# Nanobody substitutions at the ArsR interface

The target is the regulatory protein ArsR from Alphaproteobacteria.

Target sequence: MQSALTLLSALAEPTRLAAVRLLWDGHEHCVCELVRVLGVTQSRMSRHMAVLKQAGVVVDRRDAQWVRYRRNPELPAEQATIINAVLTTLDASSNRRAA

Starting nanobody, numbered sequentially along the chain: QVQLVESGGGVVQPGRSLRLSCAASGSTSNILSMGWYRQAPGKQRELVASIAIVLGLTNYADSVKGRFTISRDNSKNTMYLQMNSLKPEDTAVYYCYAIKRDSSSGIEAKLYDYWGQGTQVTVSS

Backbone model:
């Protein structure tokens, strides 16, 4: 069973959190697309995605030279709830920024 | 579908500032990120700065960190690049870009790139 600390640590980085937000659209994304959208180097993006995979947040699939990611469909319900709450907080902060 | 228009380029002395603007027209829904590339003569186009719409997450090339700031005004669909402490090596054509998601329902997301025509920045005494 993955610890709550491992999950929270995996989410507590801006690039990883943005990647999770993008992947929660229900589609697969190649690492090349995440690099383009987030504006980071491929090596940095790959390291971030490894952290998310090791924490059980995402799963990967190899397609020729590229790795493709999507949200982990086997996430325990408790962890999915935590991730969704974090993403909801981000969306609310974007809409309600007071200062 | 998305048209990008840059402005604000010009000729300035080293140490001065310029502010580039990129106005987006058309549909801004499903734009995932925007930013700036630059290309100096004889060099490859390089990323200068980007802003991911989902979190406002910004990233910068090492050569511009601390000097350039990217920002976006959602109410005007306009992105800016504030360029401070300009150096001769910043001389280039600067291109605004946007990455937009195709709205198709396929398993794999499809992304489209949109580019402006470019604006010249020249830093010279």
């Amino acid at each position: 069973m993955q610890s709550a600390l491992t999950l929270l640590s995996a989410l507590a980085e801006p690039t990883r959190l943005a990647a999770v937000r993008l992947l929660w659209d229900g589609h697969e994304h190649c690492v090349c697309e995440l690099v383009r959208v987030l504006g980071v180097t491929q090596s940095r993006m790959s390291r971030h995605m490894a952290v998310l995979k090791q924490a059980g947040v995402v799963v990967d699939r190899r397609d020729a030279q590229w790795v493709r990611y999507r949200r982990n469909p086997e996430l325990p319900a408790e962890q999915a709830t935590i991730i969704n709450a974090v993403l909801t907080t981000l969306d609310a902060s974007s809409n309600r920024r007071a200062a | 579908q998305v048209q990008l228009v840059e402005s604000g380029g010009g000729v300035v002395q080293p140490g001065r500032s310029l502010r580039l603007s990129c106005a987006a027209s058309g549909s801004t829904s499903n734009i995932l990120s925007m930013g700036w590339y630059r290309q100096a003569p004889g060099k490859q186009r390089e990323l200068v700065a980007s802003i991911a719409i989902v979190l406002g997450l910004t990233n910068y090339a090492d050569s511009v960190k601390g000097r350039f700031t990217i920002s976006r005004d959602n109410s005007k669909n306009t992105m800016y690049l504030q360029m401070n402490s300009l150096k001769p090596e910043d001389t280039a054509v600067y291109y605004c870009y946007a990455i937009k998601r195709d709205s198709s329902s396929g398993i794999e997301a499809k992304l489209y790139d949109y580019w402006g025509q470019g604006t010249q920045v020249t830093v010279s005494s």

All structures and outcomes described here come from computation, and none has been measured in the laboratory.

## Around target Val37

The first candidate carries I99F in the binder's CDR3, where Ile99 rests against target Arg36 and Val37. It is predicted to bind better and becomes the parent sequence for further substitutions. Phe99 keeps both contacts and reaches target Glu33, while binder Ala52 now meets Val37. The larger ring probably covers this helix more fully.

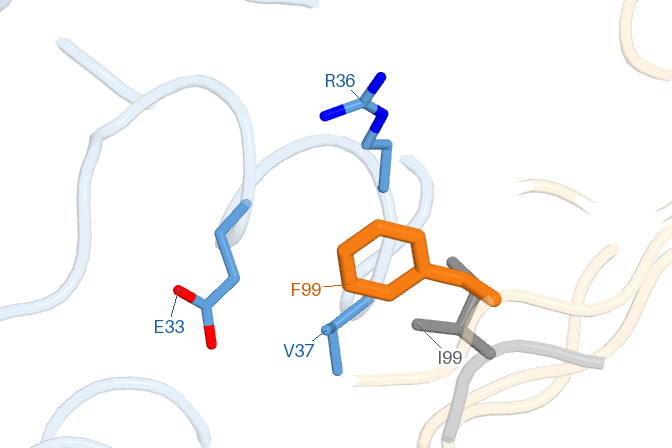
I99F beside target Glu33, Arg36 and Val37, with the old side chain gray, the new one orange and target residues blue. Dashes in these pictures mark polar contacts in a single prediction; the text counts only contacts that most of the models share.

A52Q lengthens that CDR2 alanine next to target Val37. Computed binding goes down, so Ala52 stays. The glutamine only grazes target Val37 and Leu38, suggesting that a long polar side chain fits this nonpolar spot poorly.

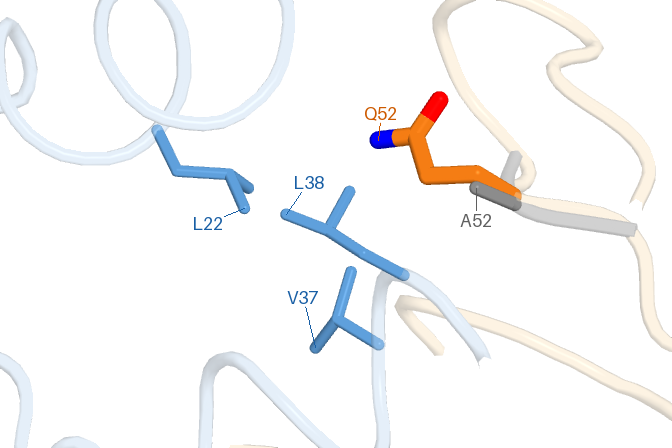
A52Q with target Leu22, Val37 and Leu38.

## CDR2 and the target helix from Pro14 to Leu22

G56A+L57I changes binder Gly56, which has no lasting target contact, and Leu57, which touches target Pro14. The pair underperforms in silico and is dropped. Ala56 makes no contact either and Ile57 still meets Pro14, so the contacts do not explain the loss.

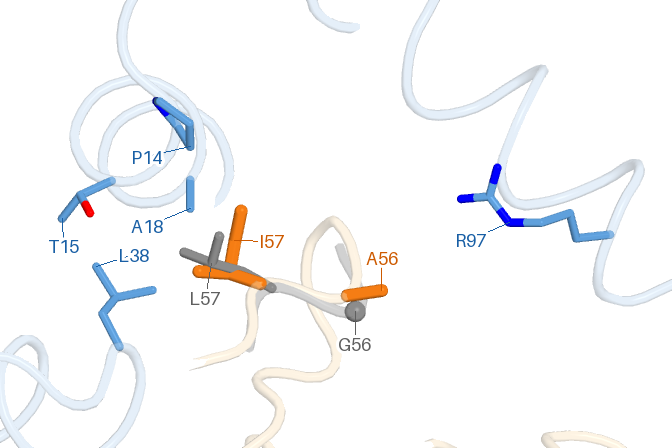
G56A+L57I near target Pro14, Thr15, Ala18 and Leu38.

V54P+L57I repeats the isoleucine and replaces binder Val54, which lies against target Arg21 and Leu22. Predicted binding is weaker, and the parent sequence stands. Ile57 adds target Ala18, but Pro54 only brushes target Leu22 and Ser94. Lost valine packing may be the cause, though L57I is never tested alone.

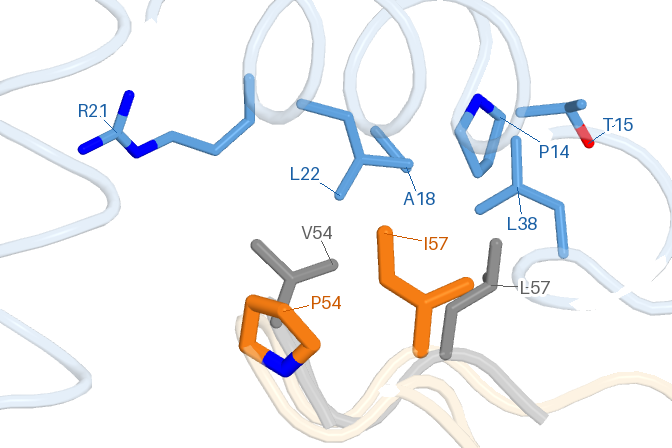
V54P+L57I near target Pro14, Ala18, Arg21 and Leu22.

## The CDR loops around the central contact

L32A+S103R shortens CDR1 Leu32, which touches target Val37, and replaces CDR3 Ser103, which has no regular partner. This candidate outperforms the parent sequence in silico, and both substitutions carry forward. Ala32 hardly reaches Val37, while Arg103 lies against target His27. Binder Arg101 gains Val37 and gives up its salt bridge to target Asp25. This comparison cannot divide the credit.

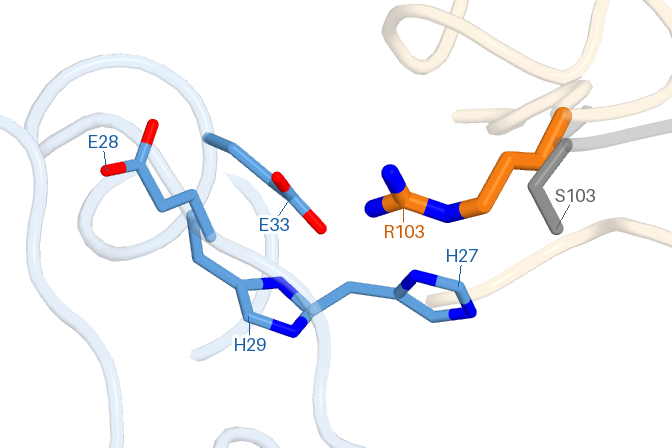
S103R with target His27, Glu28, His29 and Glu33.

N59D puts a charge on CDR2 Asn59, which hydrogen-bonds to the backbone of target Leu38. It is predicted to bind worse and is set aside. Asp59 forms a salt bridge with target Arg44 but loses the backbone bond, probably because a carboxylate cannot donate a hydrogen bond as an amide does.

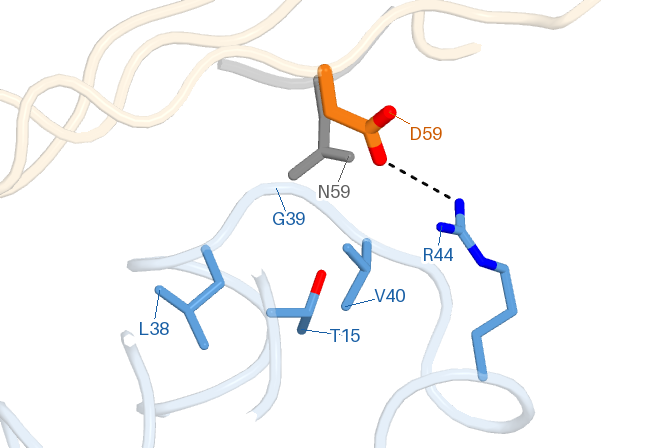
N59D with target Leu38, Gly39 and Arg44.

L55G removes a CDR2 side chain that touches target Ala18, Arg21 and Leu90. Computed binding goes down, so the glycine is not adopted. It only skims target Ser94 and Arg97, presumably leaving a largely hydrophobic patch uncovered.

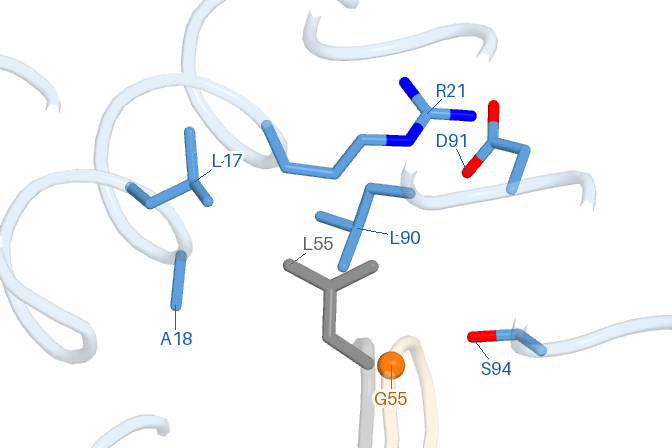
L55G with target Ala18, Arg21, Leu90 and Ser94.

R101K alters CDR3 Arg101, which touches target Val37 and forms a salt bridge with target Glu33. Predicted binding is about the same, and Arg101 stays. Lysine keeps the bridge without touching Val37, suggesting that this nonpolar contact adds little.

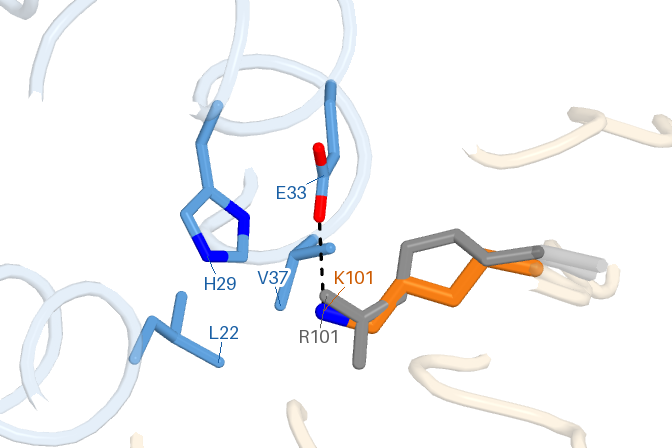
R101K with target His29, Glu33 and Val37.

A52D returns to the binder alanine against target Val37. Predicted binding is far weaker, and the candidate is discarded. Asp52 makes only marginal contact with Val37. Like glutamine, it is larger and more polar than alanine, and a charge beside nonpolar surface likely adds a further cost.

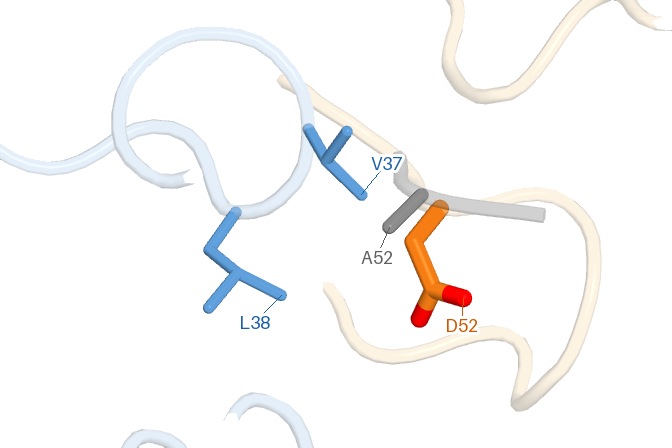
A52D with target Val37 and Leu38.

R103S restores the original serine where binder Arg103 touches target His27. The reversion underperforms in silico, so the arginine remains. Ser103 finds no partner, and binder Arg101 loses target Val37. Because Ala32 is unchanged, this isolates a benefit of Arg103, probably from its reach and its positive charge near acidic target residues.

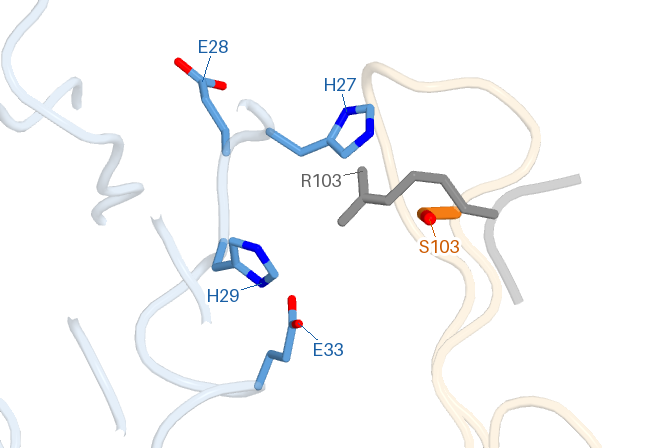
R103S with target His27, Glu28, His29 and Glu33.

A32W+L111P changes CDR1 Ala32, at the fringe of target Val37, and CDR3 Leu111, which rests on target Glu33. Computed binding goes down sharply, and neither substitution is kept. The nanobody shifts on the target, neither new residue holds a contact, and binder Ser33 loses its hydrogen bond to the backbone of target Arg36. Tryptophan's bulk, proline's backbone constraint or both could be responsible.

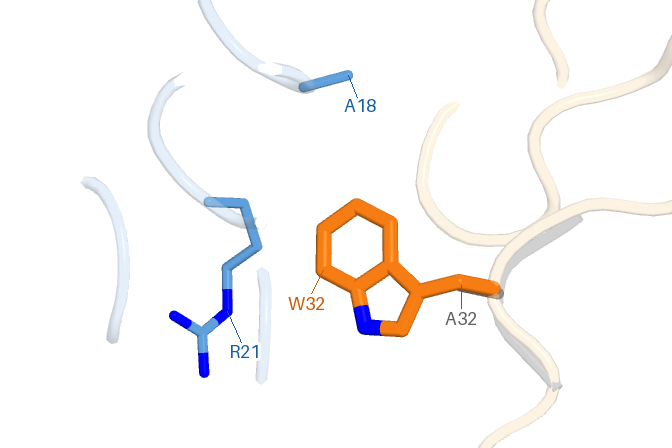
A32W near target Ala18 and Arg21, with the old binder laid onto the new pose.

L55D+N59Q replaces binder Leu55, against target Ala18, Arg21 and Leu90, and binder Asn59, bonded to the target's Leu38 backbone. The pair is predicted to bind worse and is dropped. Gln59 keeps that bond, adds one to target Thr15 and touches target Gly39 and Val40. Asp55 trades its packing for a salt bridge with Arg21. Given L55G, that lost packing is the likelier cause, though it is not isolated here.

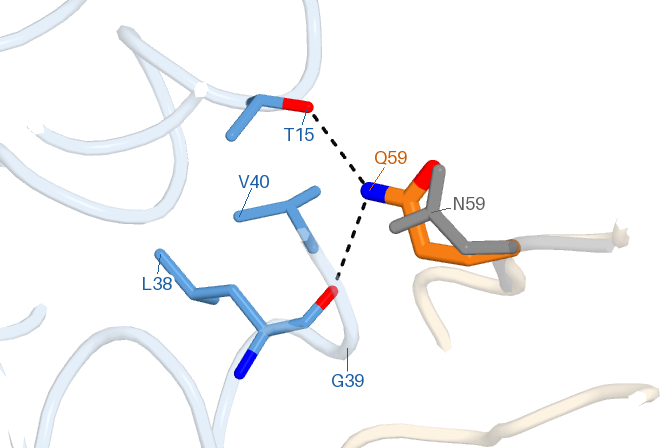
N59Q with target Thr15, Leu38, Gly39 and Val40.

V54M+R101M changes binder Val54, against target Arg21 and Leu22, and binder Arg101, against target Glu33 and Val37. Predicted binding is weaker, leaving the parent sequence as it is. Met54 loses touch with the target, while Met101 keeps its neighbors but cannot form the salt bridge. Either loss could account for the result.

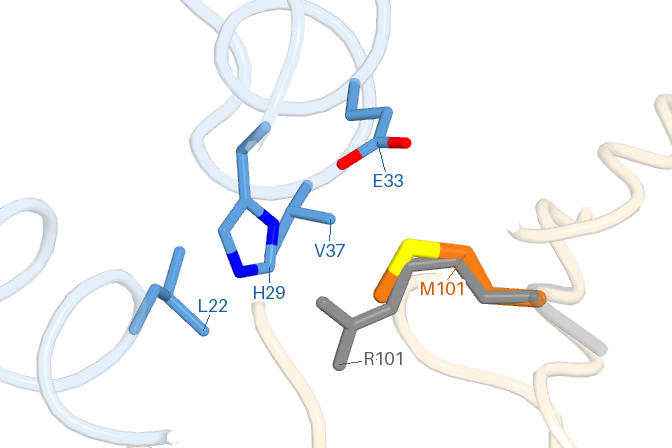
R101M with target His29, Glu33 and Val37.

L57P+D113Y alters CDR2 Leu57, next to target Pro14, and CDR3 Asp113, which forms a salt bridge with target Arg36. This candidate is predicted to bind far worse and is discarded. Pro57 touches target Pro14 and Ala18, Tyr113 lies against Arg36 without pairing its charge, and nearby contacts rearrange. The missing bridge is a plausible cause, as is strain from the proline.

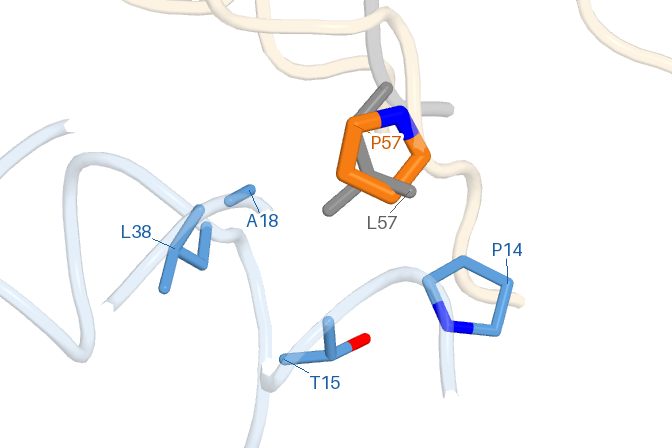
L57P with target Pro14, Thr15, Ala18 and Leu38.

## CDR1 and CDR2 against the target helices

L55W enlarges the binder leucine that touches target Ala18, Arg21 and Leu90. Computed binding goes up, and Trp55 enters the parent sequence. It retains those contacts and extends to target Leu17, Leu87 and Ser94. It also hydrogen-bonds to target Asp91 and, through its backbone, to target Arg97. The indole seems to suit a broad hydrophobic patch with a polar rim, which neither glycine nor aspartate can cover.

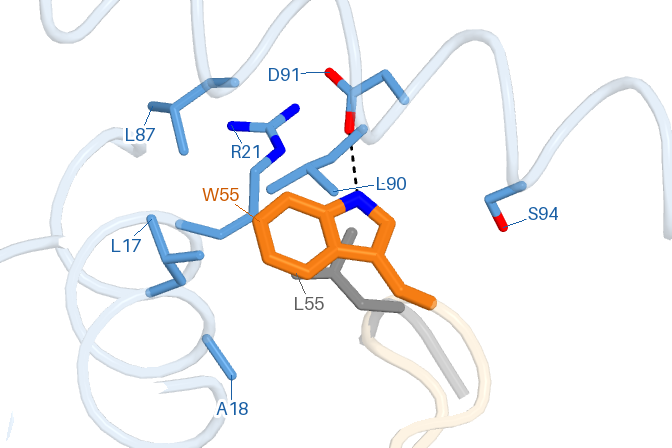
L55W with target Leu17, Ala18, Arg21, Leu87, Leu90 and Asp91.

S33T adds a methyl group to CDR1 Ser33, which touches target Val37 and hydrogen-bonds to the backbone of target Arg36. It underperforms in silico, so serine stays. Thr33 bonds to the Val37 backbone instead, perhaps because the branched side chain forces a less favorable geometry.

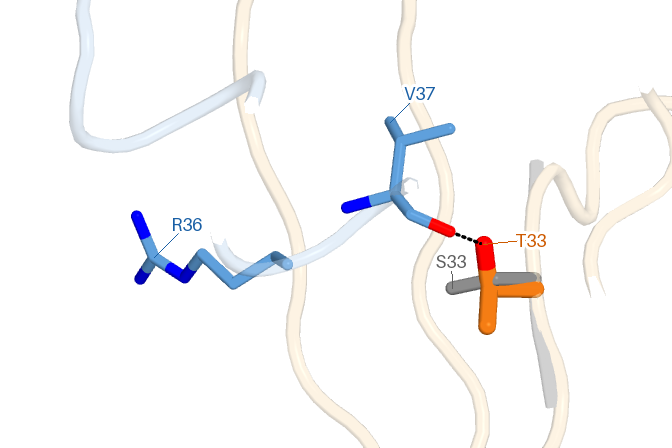
S33T with target Arg36 and Val37.

L57F places a ring where binder Leu57 meets target Pro14. Computed binding is essentially unchanged, and leucine is retained. Phe57 also reaches target Thr15, Ala18 and Leu38, but binder Val54 loses Ala18 and framework Asp62 loses a salt bridge to target Arg44. The gains and losses may cancel.

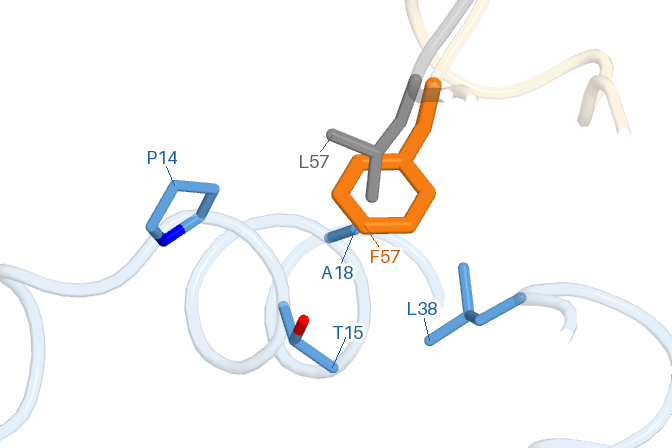
L57F with target Pro14, Thr15, Ala18 and Leu38.

## The whole interface

The best design carries L32A+L55W+I99F+S103R and is predicted to bind far better than the starting nanobody.

Final sequence: QVQLVESGGGVVQPGRSLRLSCAASGSTSNIASMGWYRQAPGKQRELVASIAIVWGLTNYADSVKGRFTISRDNSKNTMYLQMNSLKPEDTAVYYCYAFKRDRSSGIEAKLYDYWGQGTQVTVSS

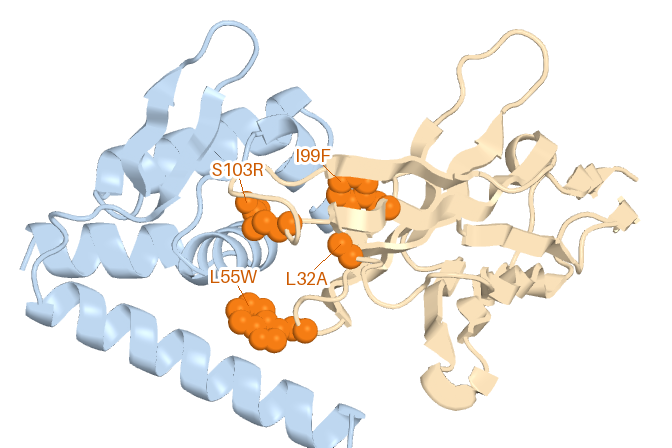
The final complex, with the target pale blue, the binder pale orange and side chains that differ from the start as orange spheres.

The predictions favor aromatic side chains at two binder positions: Trp55 on the patch around target Leu17, Ala18, Leu87 and Leu90, and Phe99 across target Glu33, Arg36 and Val37. Other positions do best with compact residues: binder Ser33 and Ala52 beside target Val37, and probably binder Val54 against target Arg21 and Leu22. Leucine suffices at position 57, and position 59 appears to need a hydrogen-bond donor for the target's Leu38 backbone.

In CDR3, the models favor complementary charge: a basic residue at 101 facing target Glu33, Arg103 reaching target His27, His29 and Glu33, and probably Asp113 opposite target Arg36. They argue against larger polar residues at 52, against shrinking position 55, and against giving up packing or a backbone hydrogen bond for a new salt bridge. Prolines at 54, 57 and 111 also call for caution, although each is tested only alongside another substitution.